Scientist: The target is the mitochondrial import receptor subunit TOM20 from rosids, possibly just one domain of it.

Target sequence: MEFSQDDFDRLLMFEHTRKSAEATYAKDPLDADNLTKWGGALIELSQFQSVPDAKNMLTDAISKLEEALVINPAKADTLWYIGNANTSYAFLTPDLAEAKVYFDKASDYFQQAVDEEPSNDLYRKSLEVTAKSCTWRFISMESVNRLWVEGLLLLPMQRVPRRTRRVVI

Starting binder: MSIKERIKEYREFKEAKKKLEKLLKEPGLSEEEKLEKFKKFLKEVSGLSKETIFALAGHFSAMMAIAELN

The two are predicted to dock like this:
Amino acid sequence: MEFSQDDFDRLLMFEHTRKSAEATYAKDPLDADNLTKWGGALIELSQFQSVPDAKNMLTDAISKLEEALVINPAKADTLWYIGNANTSYAFLTPDLAEAKVYFDKASDYFQQAVDEEPSNDLYRKSLEVTAKSCTWRFISMESVNRLWVEGLLLLPMQRVPRRTRRVVI
Amino acid sequence: MSIKERIKEYREFKEAKKKLEKLLKEPGLSEEEKLEKFKKFLKEVSGLSKETIFALAGHFSAMMAIAELN
Repeated sequence: MEFSQDDFDRLLMFEHTRKSAEATYAKDPLDADNLTKWGGALIELSQFQSVPDAKNMLTDAISKLEEALVINPAKADTLWYIGNANTSYAFLTPDLAEAKVYFDKASDYFQQAVDEEPSNDLYRKSLEVTAKSCTWRFISMESVNRLWVEGLLLLPMQRVPRRTRRVVI
Repeated sequence: MSIKERIKEYREFKEAKKKLEKLLKEPGLSEEEKLEKFKKFLKEVSGLSKETIFALAGHFSAMMAIAELN
């Protein structure tokens, strides 16, 4: 596995950001900027997790960002971050109907961010990417479903469960 | 799940993501060509968990969406 120096530096930076946000939250739980920083750090840290752990971390990020929106509903960077969290979760979600719910939420949050800061190209691009991502998600899952059927027919020796629950061997 | 199993899943997912990214970086690939490369890639990783394969499909989808902006 290749874990570049840049990846390592990003991991350390976002771990520090998370720890700082936790400490600030203990002293000032109504700081929307801090909650936004915390949620943003959790989104970034999710990239270094296994799939199940990444999904859990994204749920935590959404929770922090939603808390920030309760305090300041028009905070554009928070709206953008929660759009990102929902998009990331959608990509990790195998059920397409559920994934679409998260893509629709992301589009709504990105649209709100655009409405708050219309001159921010990043927010507009995020909205465009989300629309295209939903389309490509359906296309990519068609391929996975077809391969799943073909893989089962072509690889009978792999019917033995790859995962075992044996703790001690 | 043990810590060893979680590390293994992370490594497998990360390695597969990087391989997919390299496959799709070639300049001049049409969307159809990228989709065919993705289908071939799925056969190479068919031994990974179903959840990991779904996540790789998600990553492919994000790459295709971003590519349309460039």

All structures and binding outcomes here are computed rather than measured.

Binder residue A57, in helix 3, makes a backbone hydrogen bond to the target's S140. Is A57W predicted to impair binding?

Colleague: No, predicted binding is left intact. The tryptophan lies against the target's R137, M141 and V144 and hydrogen-bonds to S140, but the binder's L35, F38 and I53 each lose a contact. Gains and losses probably cancel, and the starting design remains our template.

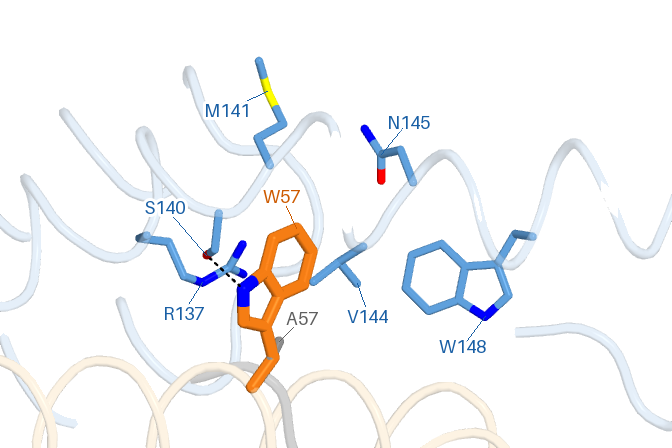
A57W near target R137, S140, M141 and V144, with the old side chain gray, the new one orange and target residues blue. Only one of the repeated predictions is pictured each time, with dashes for its possible hydrogen bonds; the description keeps to bonds found in a majority of the models.

Scientist: The next variant combines R6M, E51A and A62G. In helix 1, R6 forms a salt bridge with target D53; in helix 3, E51 touches target V51 and A62 touches target F91. Does it enhance predicted binding?

Colleague: No, it reduces predicted binding, so the template stays. M6 and A51 have no lasting contacts, and G62 only grazes target F91 and S133, although binder A65 picks up V129. The lost salt bridge or a helix loosened by glycine could be responsible, but the effects can't be separated.

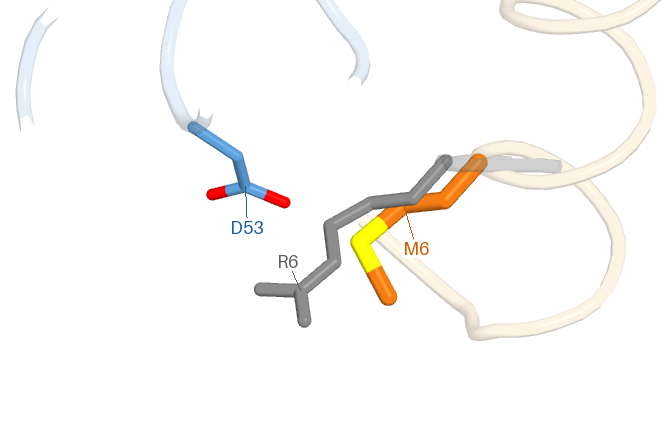
R6M beside target D53.

Scientist: I66, in helix 3, only brushes target V129. Explain whether I66V is expected to gain or lose affinity.

Colleague: Neither; predicted affinity is conserved. Valine does settle against V129, but swapping similar hydrophobic side chains seems to matter little here. We keep isoleucine.

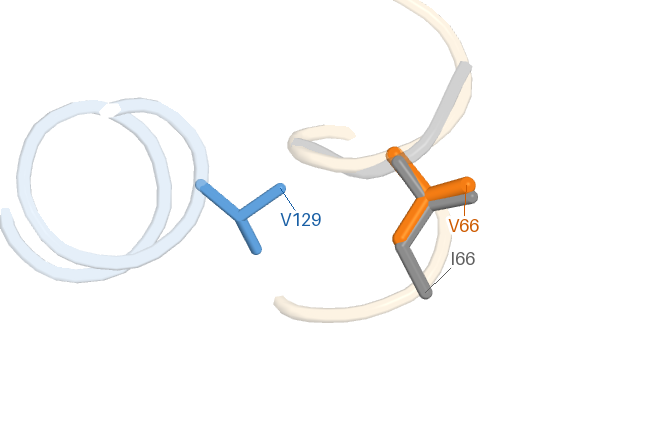
I66V beside target V129.

Scientist: M64, also in helix 3, rests on target W136. Does M64W impair binding in the model?

Colleague: Yes, predicted binding is severely impaired, and methionine stays. No reliable bound arrangement emerges, so there are no new contacts to read. Perhaps a flexible methionine fits against W136 where a bulky, rigid ring cannot.

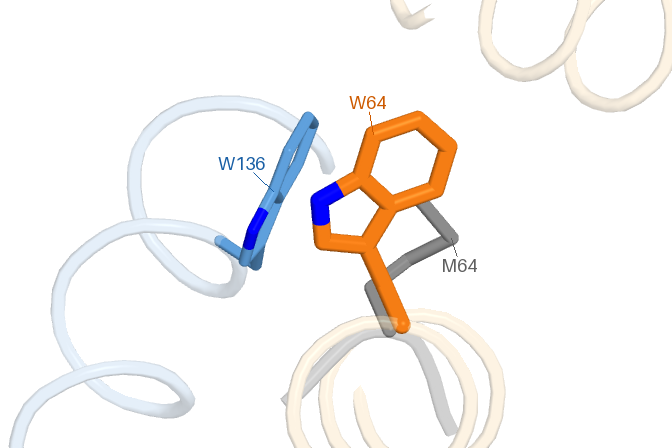
M64W beside target W136.

Scientist: Take K17E, F38M and G58Y together. K17 in helix 1 grazes target Q47, F38 in helix 2 lies on target S140 and S143, and G58 in helix 3 skims target F91 and R137. Is this variant expected to enhance binding?

Colleague: No, predicted binding drops sharply, and the binder can't be placed with confidence. Tyrosine may be too large for the space glycine leaves, but either of the other mutations could contribute. None is kept.

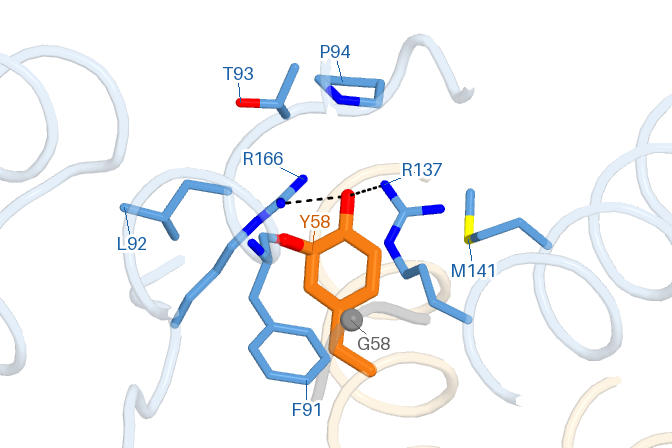
G58Y among target residues including F91, L92, P94 and R137.

Scientist: R11, in helix 1, hardly reaches target M1. Does R11K gain or lose predicted affinity?

Colleague: Neither; it is about the same. Lysine touches target M1 and E2, and binder K17 gains a hydrogen bond to Q47. The charge is preserved, and these extra contacts apparently add little. The template is unchanged.

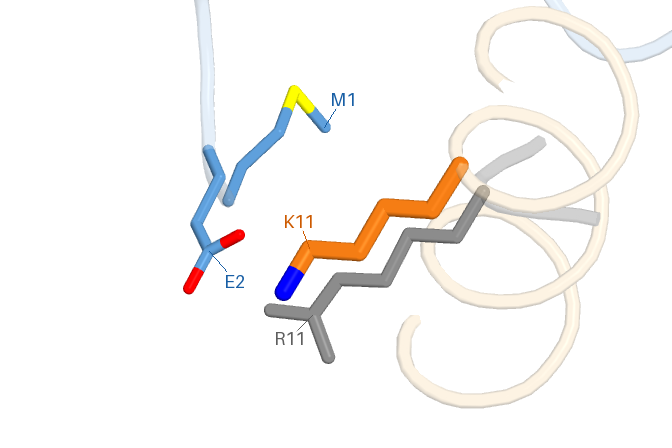
R11K beside target M1 and E2.

Scientist: E15, on the same helix, touches target M1 and hydrogen-bonds to its backbone. Would E15L be expected to impair binding?

Colleague: No, modelled binding holds, though without a gain to carry forward. Leucine makes no persistent contact, which suggests that this hold on the target's probably mobile end is dispensable.

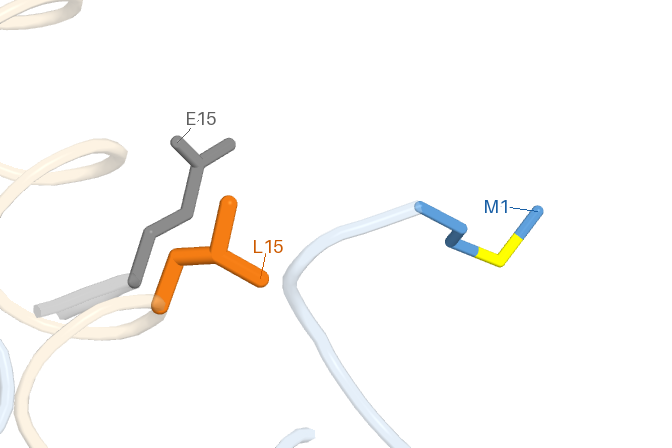
E15L beside target M1.

Scientist: Y10, also in helix 1, sits against target M1, F48 and Q49. Does Y10N enhance predicted binding?

Colleague: No, predicted binding is essentially unaltered, and tyrosine stays. Asparagine touches target S50 instead. The aromatic ring seems to contribute less than its contacts would suggest.

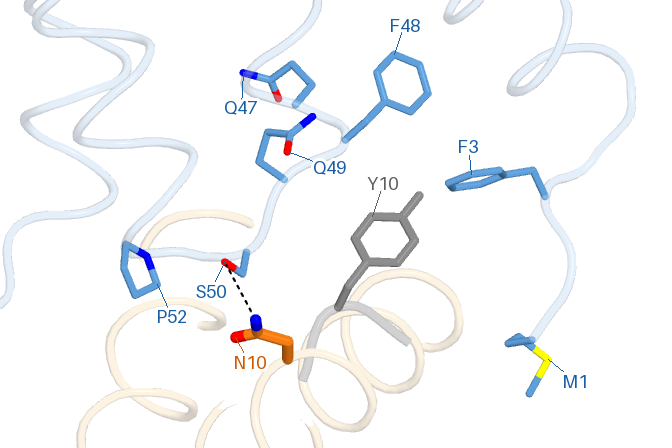
Y10N near target M1, F48, Q49 and S50.

Scientist: Now consider L35Y, F38I and A65M. In helix 2, L35 meets target I139 and F38 meets S140 and S143; in helix 3, A65 lies against target K132 and S133. Explain whether the variant gains or loses modelled affinity.

Colleague: It loses a great deal of predicted affinity and is set aside. No dependable complex is found. Larger side chains at 35 and 65 might crowd the target's helix, and isoleucine might fill F38's place poorly, but no single cause is established.

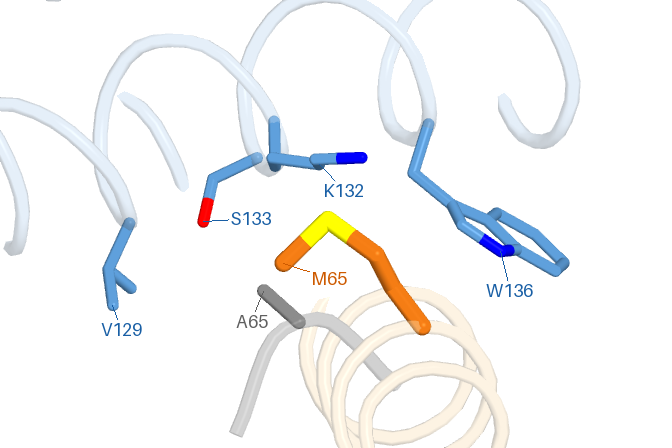
A65M near target V129, K132, S133 and W136.

Scientist: Back in helix 3, A62 touches target F91. Is A62Y predicted to impair binding?

Colleague: No, it improves predicted binding, and this variant becomes the template. Tyrosine keeps F91 and also reaches target V129. Its ring probably covers hydrophobic surface that alanine is too short to bury.

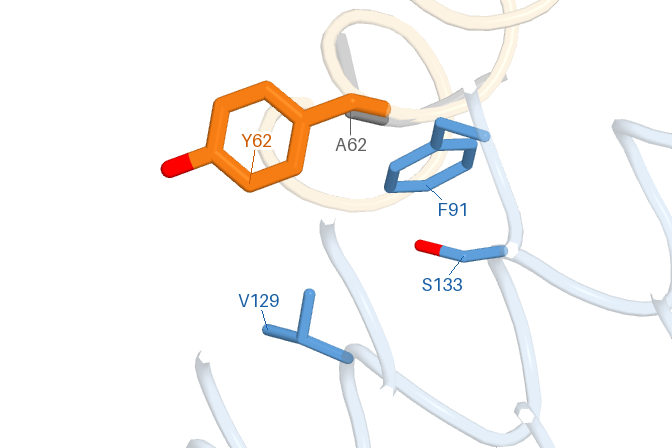
A62Y near target F91, V129 and S133.

Scientist: F54, in helix 3, contacts target P94, M141 and V144, with a backbone hydrogen bond to R137. Does F54T enhance binding in the model?

Colleague: Yes, it enhances predicted binding, so T54 joins Y62 in the template. Threonine nestles against target L92 and the loop residues T93 and P94. Binder F38 loses its contact with S143 and K43 its contact with L147, yet a compact side chain seems to fit this loop well enough to outweigh that.

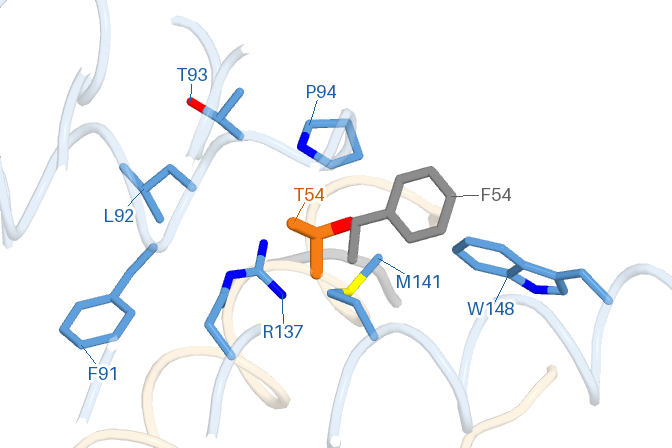
F54T near target L92, T93, P94, R137 and M141.

Scientist: What about R11K, F60I and E68P? R11 now touches target M1. In helix 3, F60 lies on target W136 and S140, while E68 forms a salt bridge with K132 and a hydrogen bond to W136. Is affinity expected to rise or fall?

Colleague: Predicted affinity falls steeply, so the template stands. The binder shifts, none of the new residues holds a contact, and helix 2 trades contacts with target I139 and V144 for L147. R11K alone was neutral on the earlier template, so I suspect the other two: isoleucine removes the ring beside W136, and proline removes a salt bridge and tends to disrupt helices.

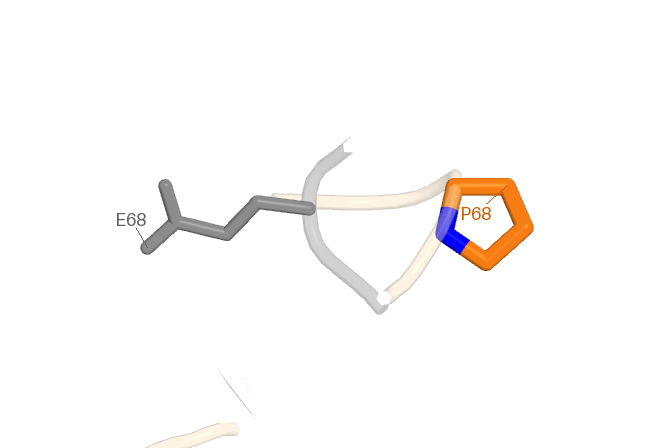
E68P with the old binder laid onto the new pose, and no target residue near enough to draw.

Scientist: Another variant has F38I, I53F and T54K. F38 touches target S140, I53 in helix 3 touches V144 and W148, and T54 touches L92, T93 and P94. Does it impair predicted binding?

Colleague: Yes, predicted binding is badly impaired, with no trustworthy placement, and we keep none of it. A long, charged lysine near target R137 and a larger ring at 53 could both be awkward. Every variant replacing F38 so far has fared poorly, but always with other mutations present.

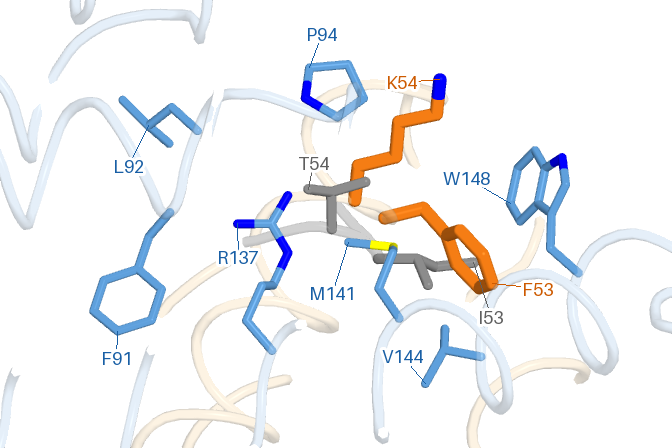
T54K and I53F near target L92, P94, R137, V144 and W148.

Scientist: And T54H alone, replacing that threonine against target L92, T93 and P94? Is it expected to enhance binding?

Colleague: No, it greatly reduces predicted binding, so threonine stays. Histidine touches target P94 and M141, as phenylalanine did, and loses L92 and T93. A ring may be too large to tuck against the loop, and a polar ring may also suit these nonpolar neighbours poorly.

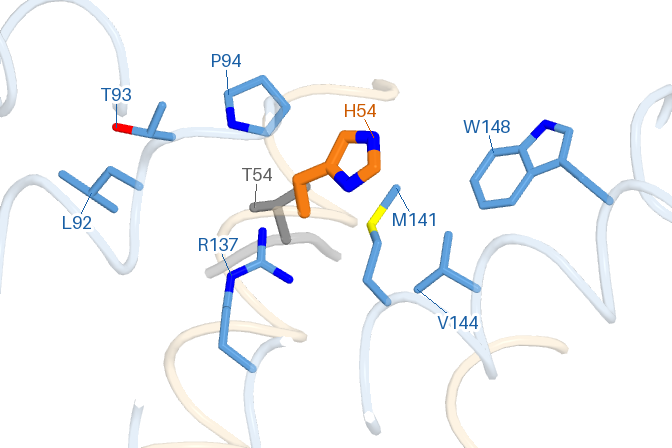
T54H near target L92, T93, P94 and M141.

Scientist: In this template, E15 has no lasting contact with the target. Explain whether E15K gains or loses predicted affinity.

Colleague: Neither; predicted affinity is conserved, and we keep glutamate. Lysine makes no stable contact either, which probably explains why reversing the charge matters so little.

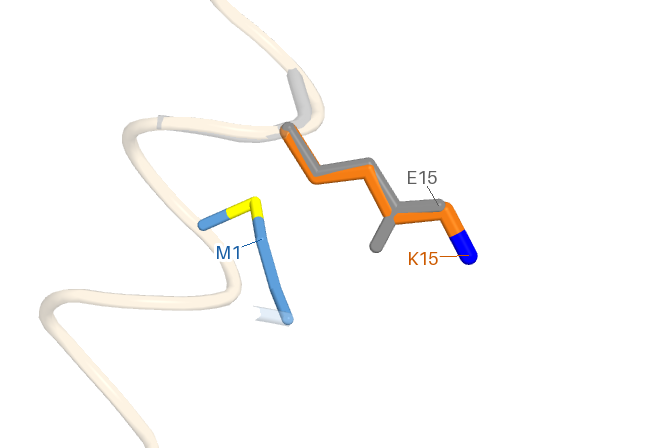
E15K near target M1.

Scientist: Its neighbour K14 now only grazes target D7. Does K14R impair modelled binding?

Colleague: No, predicted binding stays level, and the template is unchanged. Arginine forms a salt bridge with D7, touches target E2 and F3, and hydrogen-bonds to the E2 backbone. The contacts don't explain the lack of a gain.

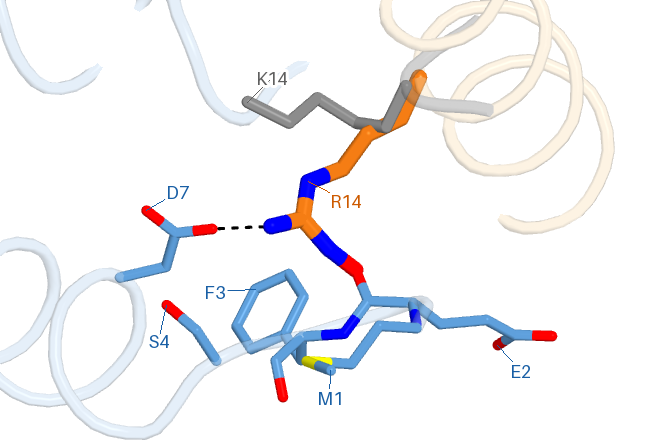
K14R near target E2, F3 and D7.

Scientist: Suppose K14R comes with K39E and S61D. K14 skims target D7. K39, in helix 2, touches target S143 and was close to R146 in the starting design. S61, in helix 3, hydrogen-bonds to target S140 and the backbone of W136 and R137. Does this variant enhance predicted binding?

Colleague: Yes, predicted binding improves, and all three enter the template. R14 again pairs with target D7. E39 forms a salt bridge with R146 and a hydrogen bond to S143. D61 gives up the backbone bonds but keeps S140, touches F91 and forms a salt bridge with R137. Since K14R alone was neutral, matching the target's arginines with acids is the likely benefit, though neither acid is tested separately.

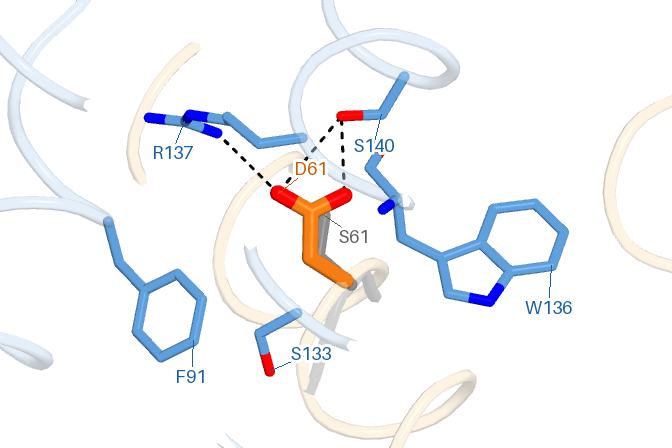
S61D near target F91, W136, R137 and S140.

Scientist: T52, in helix 3, makes only glancing contact with target V51. Is T52S expected to gain or lose affinity?

Colleague: Neither; predicted affinity holds, and threonine stays. Serine is just as loosely engaged with V51, so the missing methyl group probably does little there.

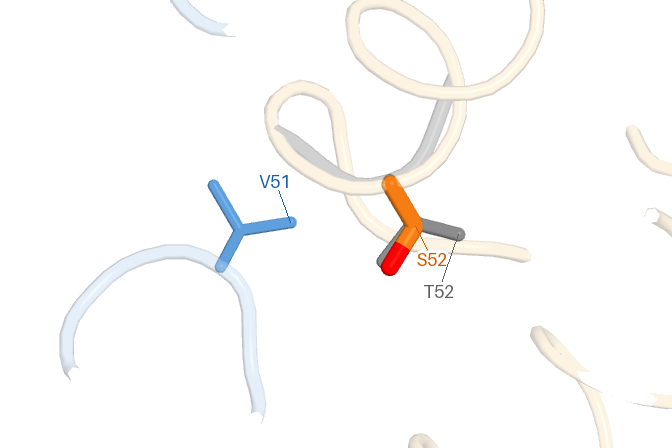
T52S beside target V51.

Scientist: E15 still holds no steady contact. On the updated template, is E15K predicted to impair binding?

Colleague: No, predicted binding is again left intact, and the mutation isn't adopted. Lysine remains unengaged, consistent with a position that tolerates different side chains.

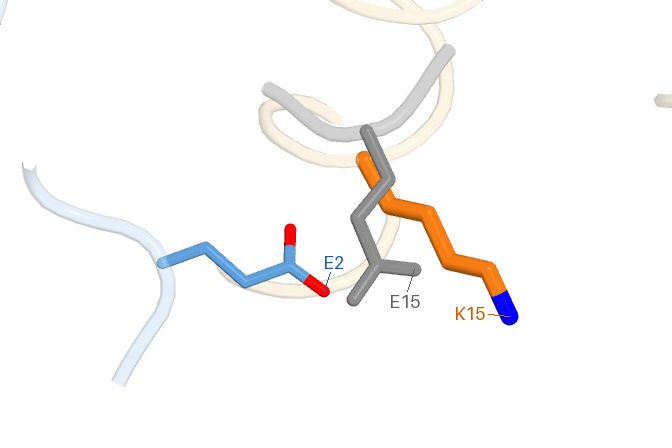
E15K near target E2.

Scientist: Which design comes out best overall?

Colleague: The template carrying K14R, K39E, F54T, S61D and A62Y. It is predicted to bind far better than the starting design, with a confidently modelled interface.

Its sequence is: MSIKERIKEYREFREAKKKLEKLLKEPGLSEEEKLEKFEKFLKEVSGLSKETITALAGHFDYMMAIAELN

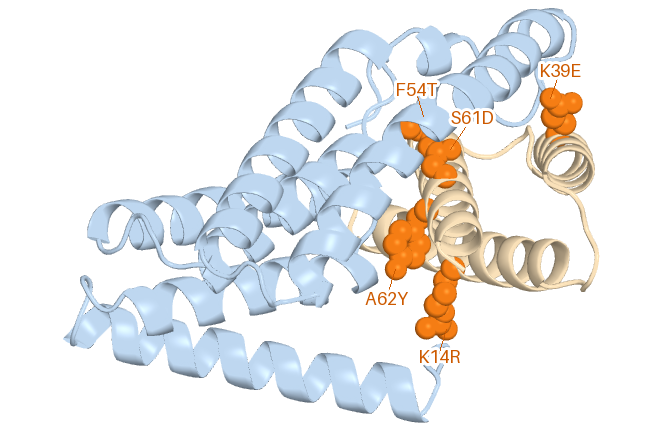
The whole final complex, with the target pale blue, the binder pale orange and side chains that differ from the start as orange spheres.

Scientist: So what does this target want from a binder?

Colleague: The predictions favor a binder whose helices 2 and 3 cover the target's helical surface from V129 to W148, together with F91 and the adjoining loop. The clearest preferences are a compact threonine at binder position 54, against target L92 to P94, and a tyrosine at 62, spanning F91 and V129. They also favor acids at 39 and 61 facing target R146 and R137, though that evidence comes from a combined variant.

Around target W136, they support keeping the binder's flexible M64 and, less certainly, F60 and the E68 salt bridge to K132. Hydrophobic L35, F38, L42 and I53 line the target's helix, though their individual importance is unresolved. Helix 1 tolerates changes at 10, 11, 14 and 15, where extra contacts alone bring no predicted gain.

The predictions argue against tryptophan at 64 and histidine at 54. More tentatively, they disfavor lysine at 54, bulky replacements for G58 or A65, and proline at 68.